# Designing an antibody Fv against a Nocardioides CdiI domain protein

How does an antibody grip a surface rich in carboxylates and made mostly of loops? Acidic side chains and exposed backbone are comfortable in water, so a binder must replace the hydrogen bonds it displaces while covering whatever nonpolar surface is available. This is the problem posed by a site on the CdiI immunity protein domain-containing protein from Nocardioides.

Target sequence: MPHSDSRNGATQNLKHLIVAYFYEAWDEYEYSSWEEAVDDFVRRSPDMAPLVPSEIDTVLAEDQSDSELDDHLVSFGFSYSPPEGDRAWLLAVRDRIVEQRADA

Starting Fv: VH: QVQLQESGPGLVKPSETLSVTCTVSGGSISRSNYLWGWIRQPPGKGLEWIGSISYSGTTYYNPSLKSRVTISVDTSKNQFSLKLSSVTAADTAVYYCARLHGNGSSSGSYYVPGYFDHWGQGTLVTVSS VL: DIQMTQSPSTLSASVGDSVTITCRASQSISHKLAWYQQKPGKAPKLLIYKALLLRSGVPSRFSGSGSGTEFTLTISSLQPDDFATYYCQQGYSFPLTFGQGTKLEIK

All structures and binding effects described here are computed, not measured. Numbering runs sequentially along each chain rather than by an antibody scheme, and binder residues are marked heavy or light. Each variant is made from the best design so far, called the incumbent.

1. Heavy G104I+Y110R is predicted to bind far more loosely than the starting design. Both original residues lie in CDR-H3 and only graze target P83. The changes add bulk and charge to this loop, but the variant has no reliable pose to show which matters. The starting design remains the incumbent.

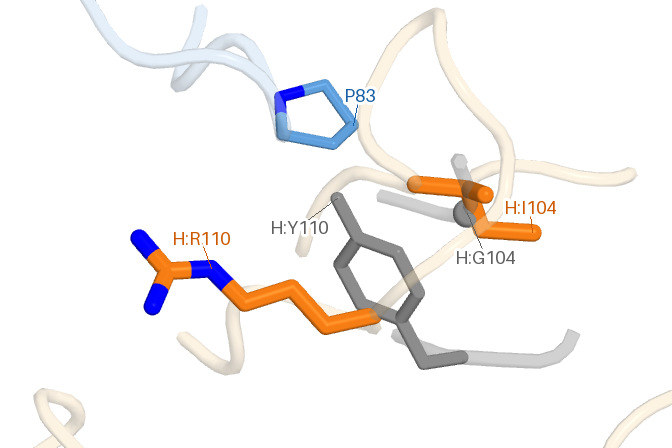
Heavy G104I+Y110R is laid onto the earlier pose near target P83, with old side chains gray, new ones orange and target residues blue. The close-ups each come from a single predicted structure, whose polar contacts are dashed; some don't hold up in repeat predictions, and the text doesn't count them.

2. One would expect heavy Y34I + light L52V to bind more weakly than the incumbent. Heavy Y34 in CDR-H1 brushes target D27 and E28, while light L52 in CDR-L2 rests against target V74. Both side chains shrink, and the new contacts cannot be modelled with confidence. Neither change is kept.

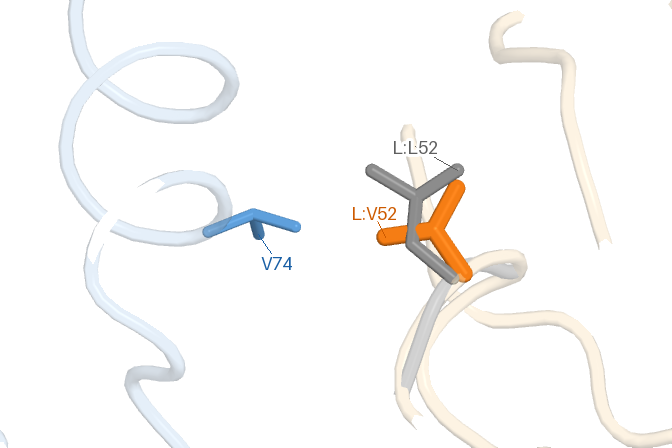
Light L52V is shown beside target V74.

3. The affinity of heavy Y110R alone is estimated to be far below the incumbent's, and it is set aside. The tyrosine's marginal contact with target P83 does not explain so large a loss, and no dependable pose emerges. The effect may involve the conformation of CDR-H3 in this particular sequence.

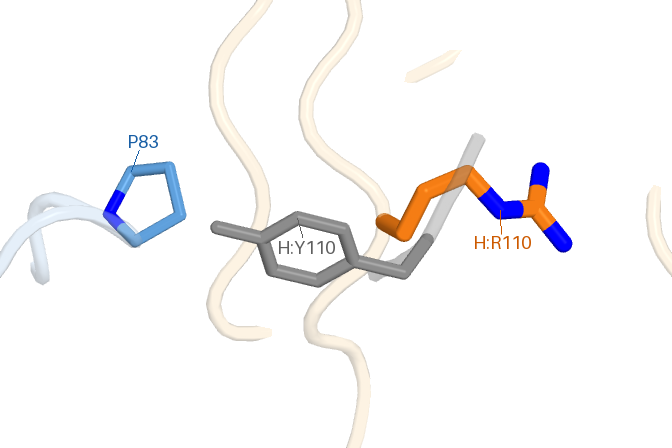
Heavy Y110R is shown beside target P83.

4. With heavy N103F + light S30E, predicted binding is much looser. Heavy N103 in CDR-H3 lies against target Y80 and P83 and hydrogen-bonds to the backbone of S81, which a phenylalanine side chain cannot do. Light S30 in CDR-L1 bonds to target D70, which glutamate might repel. With the new pose uncertain, neither explanation is established, and the incumbent stands.

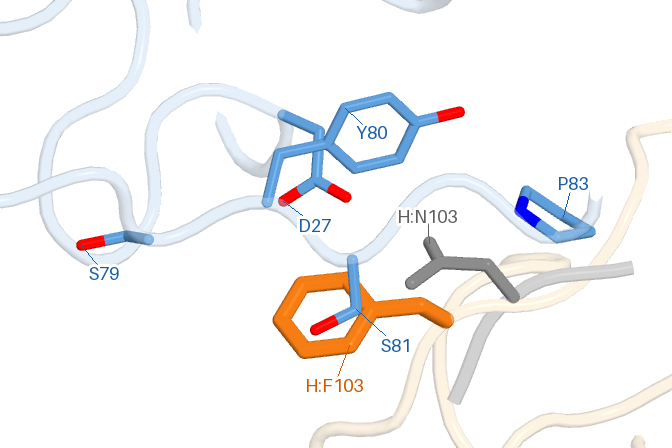
Heavy N103F is shown among target D27, Y80, S81 and P83.

5. Heavy Y110V + light S30D would be expected to bind much more weakly, and is discarded. It removes an aromatic ring near target P83 and again replaces the hydroxyl partner of target D70 with an acid. Charge repulsion fits both acidic replacements, but neither is tested alone or yields a trustworthy pose.

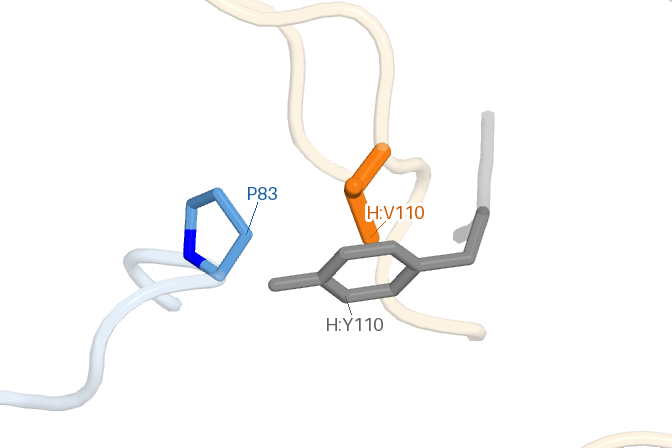
Heavy Y110V is shown next to target P83.

6. For heavy H101R+N103Y, estimated affinity is far lower than the incumbent's. In CDR-H3, heavy H101 hydrogen-bonds to target D27, and heavy N103 to the backbone of target S81. Arginine can pair with aspartate, but its reach differs from histidine's. The variant cannot be placed confidently, so the cause stays open and the pair is dropped.

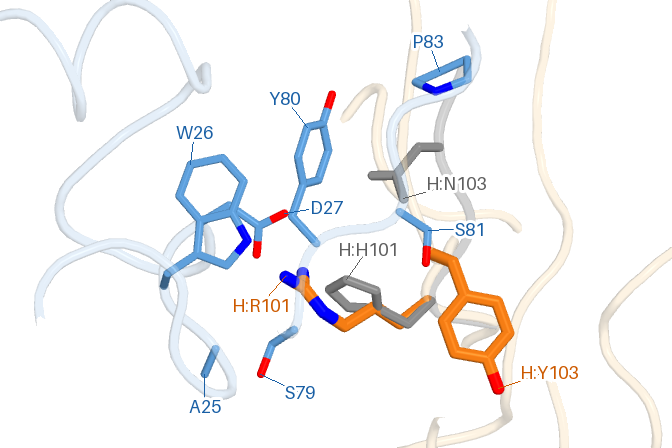
Heavy H101R+N103Y is laid onto the earlier pose near target W26, D27, Y80, S81 and P83.

7. Heavy Y115R + light Y49F is predicted to bind more tightly. Heavy Y115 in CDR-H3 hardly reaches target S79, whereas the arginine hydrogen-bonds to the backbone of target E24. In the framework, light F49 keeps the tyrosine's packing against target E24 and S79 but gives up its hydrogen bond to S79. Light H31 also gains contact with target D70. Added positive charge plausibly suits this acidic surface, although the two changes cannot be credited separately. This variant becomes the incumbent.

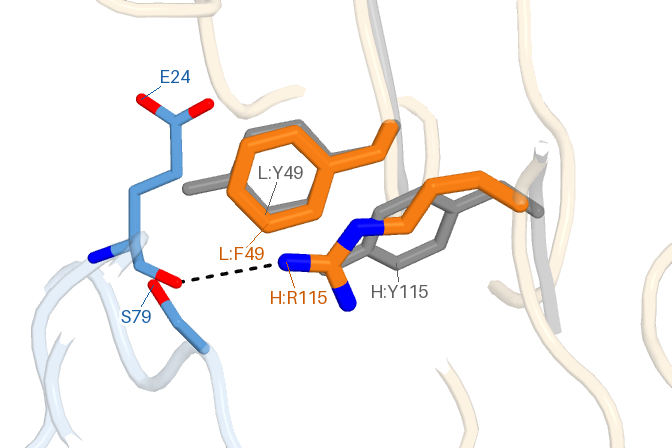
Light Y49F and heavy Y115R are shown with target E24 and S79.

8. One would expect light L52M+L53F to bind far more weakly than the new incumbent. Both CDR-L2 leucines cover target V74, and light L53 also meets target G77. The replacements remain hydrophobic, so shape may be the difficulty, though there is no reliable pose to confirm it. The leucines stay.

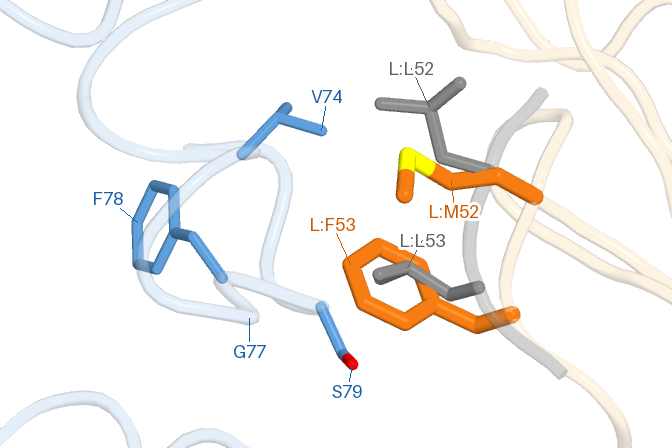
Light L52M+L53F is shown against target V74, G77, F78 and S79.

9. The affinity of heavy R31N is estimated to be much lower. The CDR-H1 arginine hydrogen-bonds to the backbone of target D27 and E28, whereas asparagine merely skims D27. The shorter, neutral side chain probably lacks the reach and charge that suit this acidic loop. Arginine is retained.

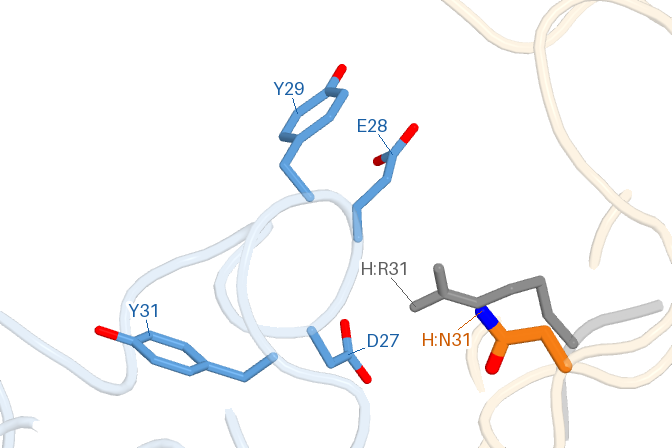
Heavy R31N is shown with target D27, E28, Y29 and Y31.

10. Heavy Y34N + light H31R greatly loosens predicted binding and is not kept. Light H31 in CDR-L1 fits against target D70, D71 and V74 and hydrogen-bonds to D71, while heavy Y34 lightly touches target D27 and E28. The new contacts are uncertain, but the result suggests that adding positive charge near acids is not sufficient.

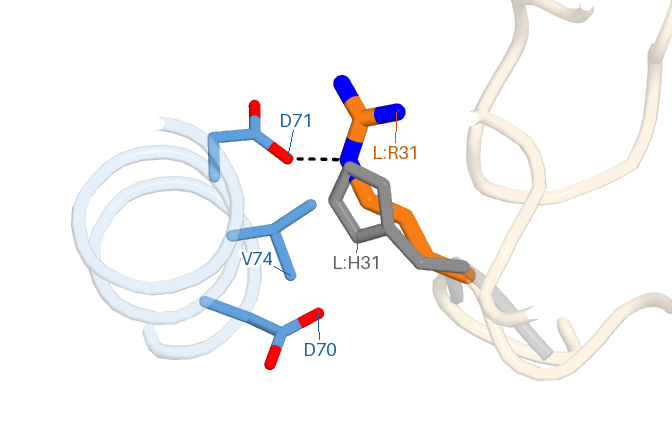
Light H31R is shown with target D70, D71 and V74.

11. Heavy G104I alone would be expected to bind more tightly, and it becomes the incumbent. Isoleucine, like glycine, only grazes target P83, and heavy N33 loses a hydrogen bond to the backbone of target D27. The contacts therefore do not explain the gain. One possibility is that the branched residue restricts CDR-H3 to a useful shape.

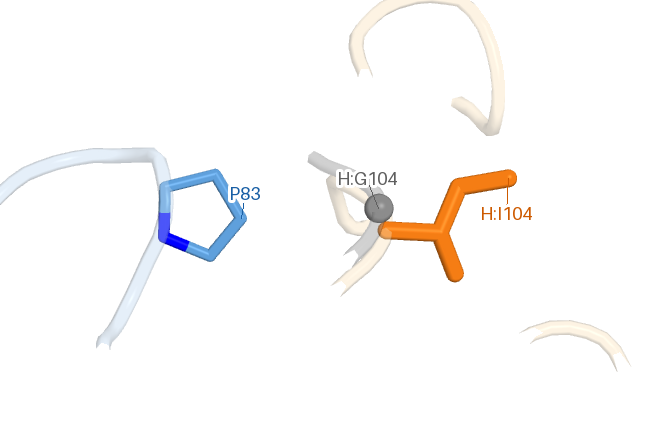
Heavy G104I is shown near target P83.

12. For heavy S106F+V112P, both in CDR-H3, estimated affinity falls far below the incumbent's. Heavy S106 skirts target W34 and E35, and phenylalanine only brushes E35. Proline trades the valine's packing against target P83 for a faint contact with S81. Heavy R31 and R115 lose their bonds to the backbone of target Y31 and E24, respectively, although heavy N33 regains its bond to the target D27 backbone. These scattered effects suggest a disturbed loop, and the pair is rejected.

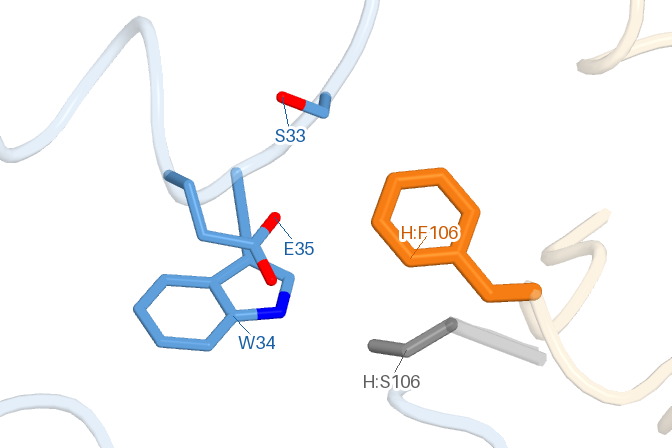
Heavy S106F is shown beside target S33, W34 and E35.

13. Light L52T is predicted to bind about as tightly as the incumbent, which stays in place. Threonine keeps little of the leucine's contact with target V74, so close packing from this CDR-L2 position appears dispensable.

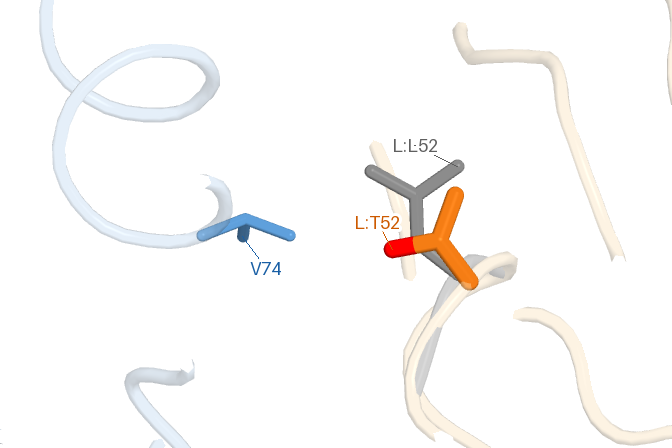
Light L52T is shown next to target V74.

14. One would expect heavy N33K to bind much more weakly. The CDR-H1 asparagine hydrogen-bonds to the side chain of target D27, while lysine still lies against that residue but bonds to its backbone. The pose shifts: heavy R31 loses its bonds to the backbone of target E28 and Y31, and heavy H101 no longer packs against target D27. Lysine is probably too long here despite its complementary charge, and asparagine stays.

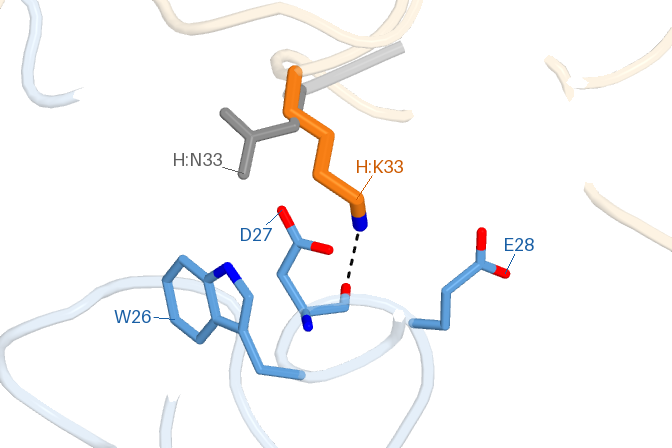
Heavy N33K is shown with target W26, D27 and E28.

15. The affinity of heavy R31Q+S105W is estimated to be far lower, leaving the incumbent unchanged. Heavy R31 bonds to the backbone of target D27, E28 and Y31, and heavy S105 in CDR-H3 sits against target P83. No convincing pose is found. The loss agrees with the earlier removal of this arginine, though the bulky tryptophan may contribute.

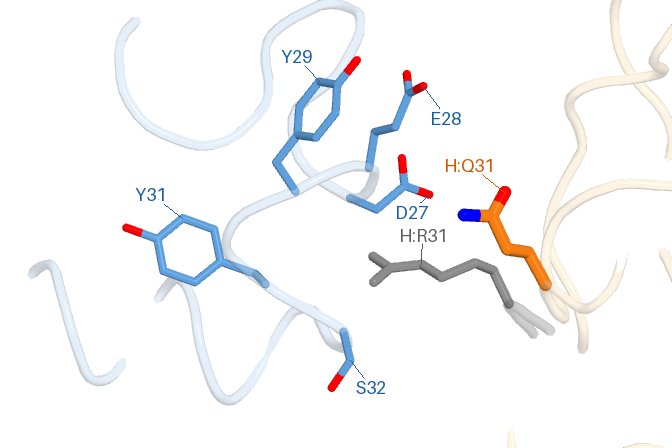
Heavy R31Q is shown with target D27, E28, Y29, Y31 and S32.

16. Heavy N103Y+Y110R is predicted to bind more tightly and is carried forward. Heavy Y103 gives up the asparagine's bond to the backbone of target S81 but still lies against Y80, S81 and P83. It also packs against target W26 and hydrogen-bonds to W26 and D27. Heavy R110 settles onto target P83, which the tyrosine only brushed, and heavy V112 moves from P83 to S81. Heavy N33 recovers its bond to the backbone of target D27, while heavy R115 loses its bond to target E24. Both changes appeared in weaker variants earlier, so their value probably depends on each other or on surrounding residues such as heavy H101 and I104.

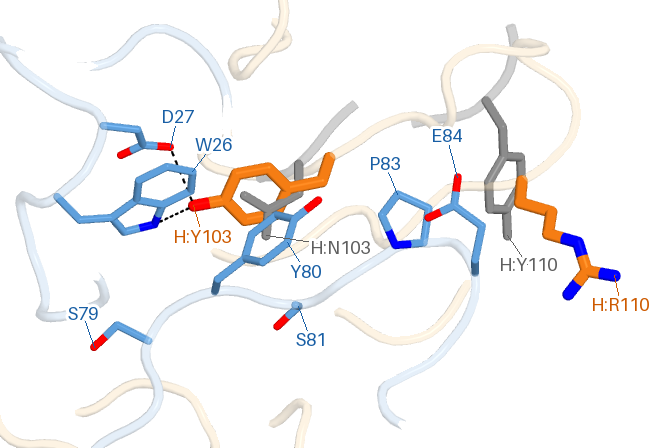
Heavy N103Y+Y110R is shown among target W26, D27, Y80, S81 and P83.

The best design overall carries heavy N103Y+G104I+Y110R+Y115R and light Y49F. Its interface is modelled with confidence, and it is predicted to bind far more tightly than the starting Fv.

Final Fv: VH: QVQLQESGPGLVKPSETLSVTCTVSGGSISRSNYLWGWIRQPPGKGLEWIGSISYSGTTYYNPSLKSRVTISVDTSKNQFSLKLSSVTAADTAVYYCARLHGYISSSGSRYVPGRFDHWGQGTLVTVSS VL: DIQMTQSPSTLSASVGDSVTITCRASQSISHKLAWYQQKPGKAPKLLIFKALLLRSGVPSRFSGSGSGTEFTLTISSLQPDDFATYYCQQGYSFPLTFGQGTKLEIK

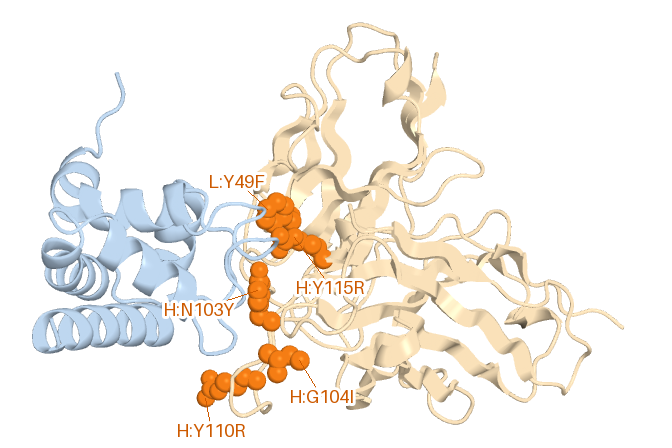
The final complex shows the target in pale blue and the binder in pale orange, with changed side chains as orange spheres.

The predictions favor well-placed hydrogen-bond donors around target D27 and E28: a long arginine at heavy 31 and a short asparagine at heavy 33. Heavy Y34, H101 and the salt-bridging R99 complete this modelled network. Along target Y80 to P83, the favored CDR-H3 combines heavy Y103, which offers both a ring and a hydroxyl, with branched I104 and long R110, while retaining small S105 and nonpolar V112.

On the light chain, the favored design keeps H31 at target D71, K50 at the backbone of target F78 and Y80, L53 over target G77, and R55 paired with target E24. Aromatic light F49 is favored together with heavy R115, and light 52 tolerates threonine.

The predictions argue against shortening heavy R31, placing lysine at heavy 33, or introducing heavy R110 alone into the starting loop. Less certainly, because these changes came in pairs, they disfavor acids at light 30, arginine at light 31 or heavy 101, proline at heavy 112, and large rings at light 53 or heavy 105. Positive charge appears to help on this acidic target only where the side chain also fits.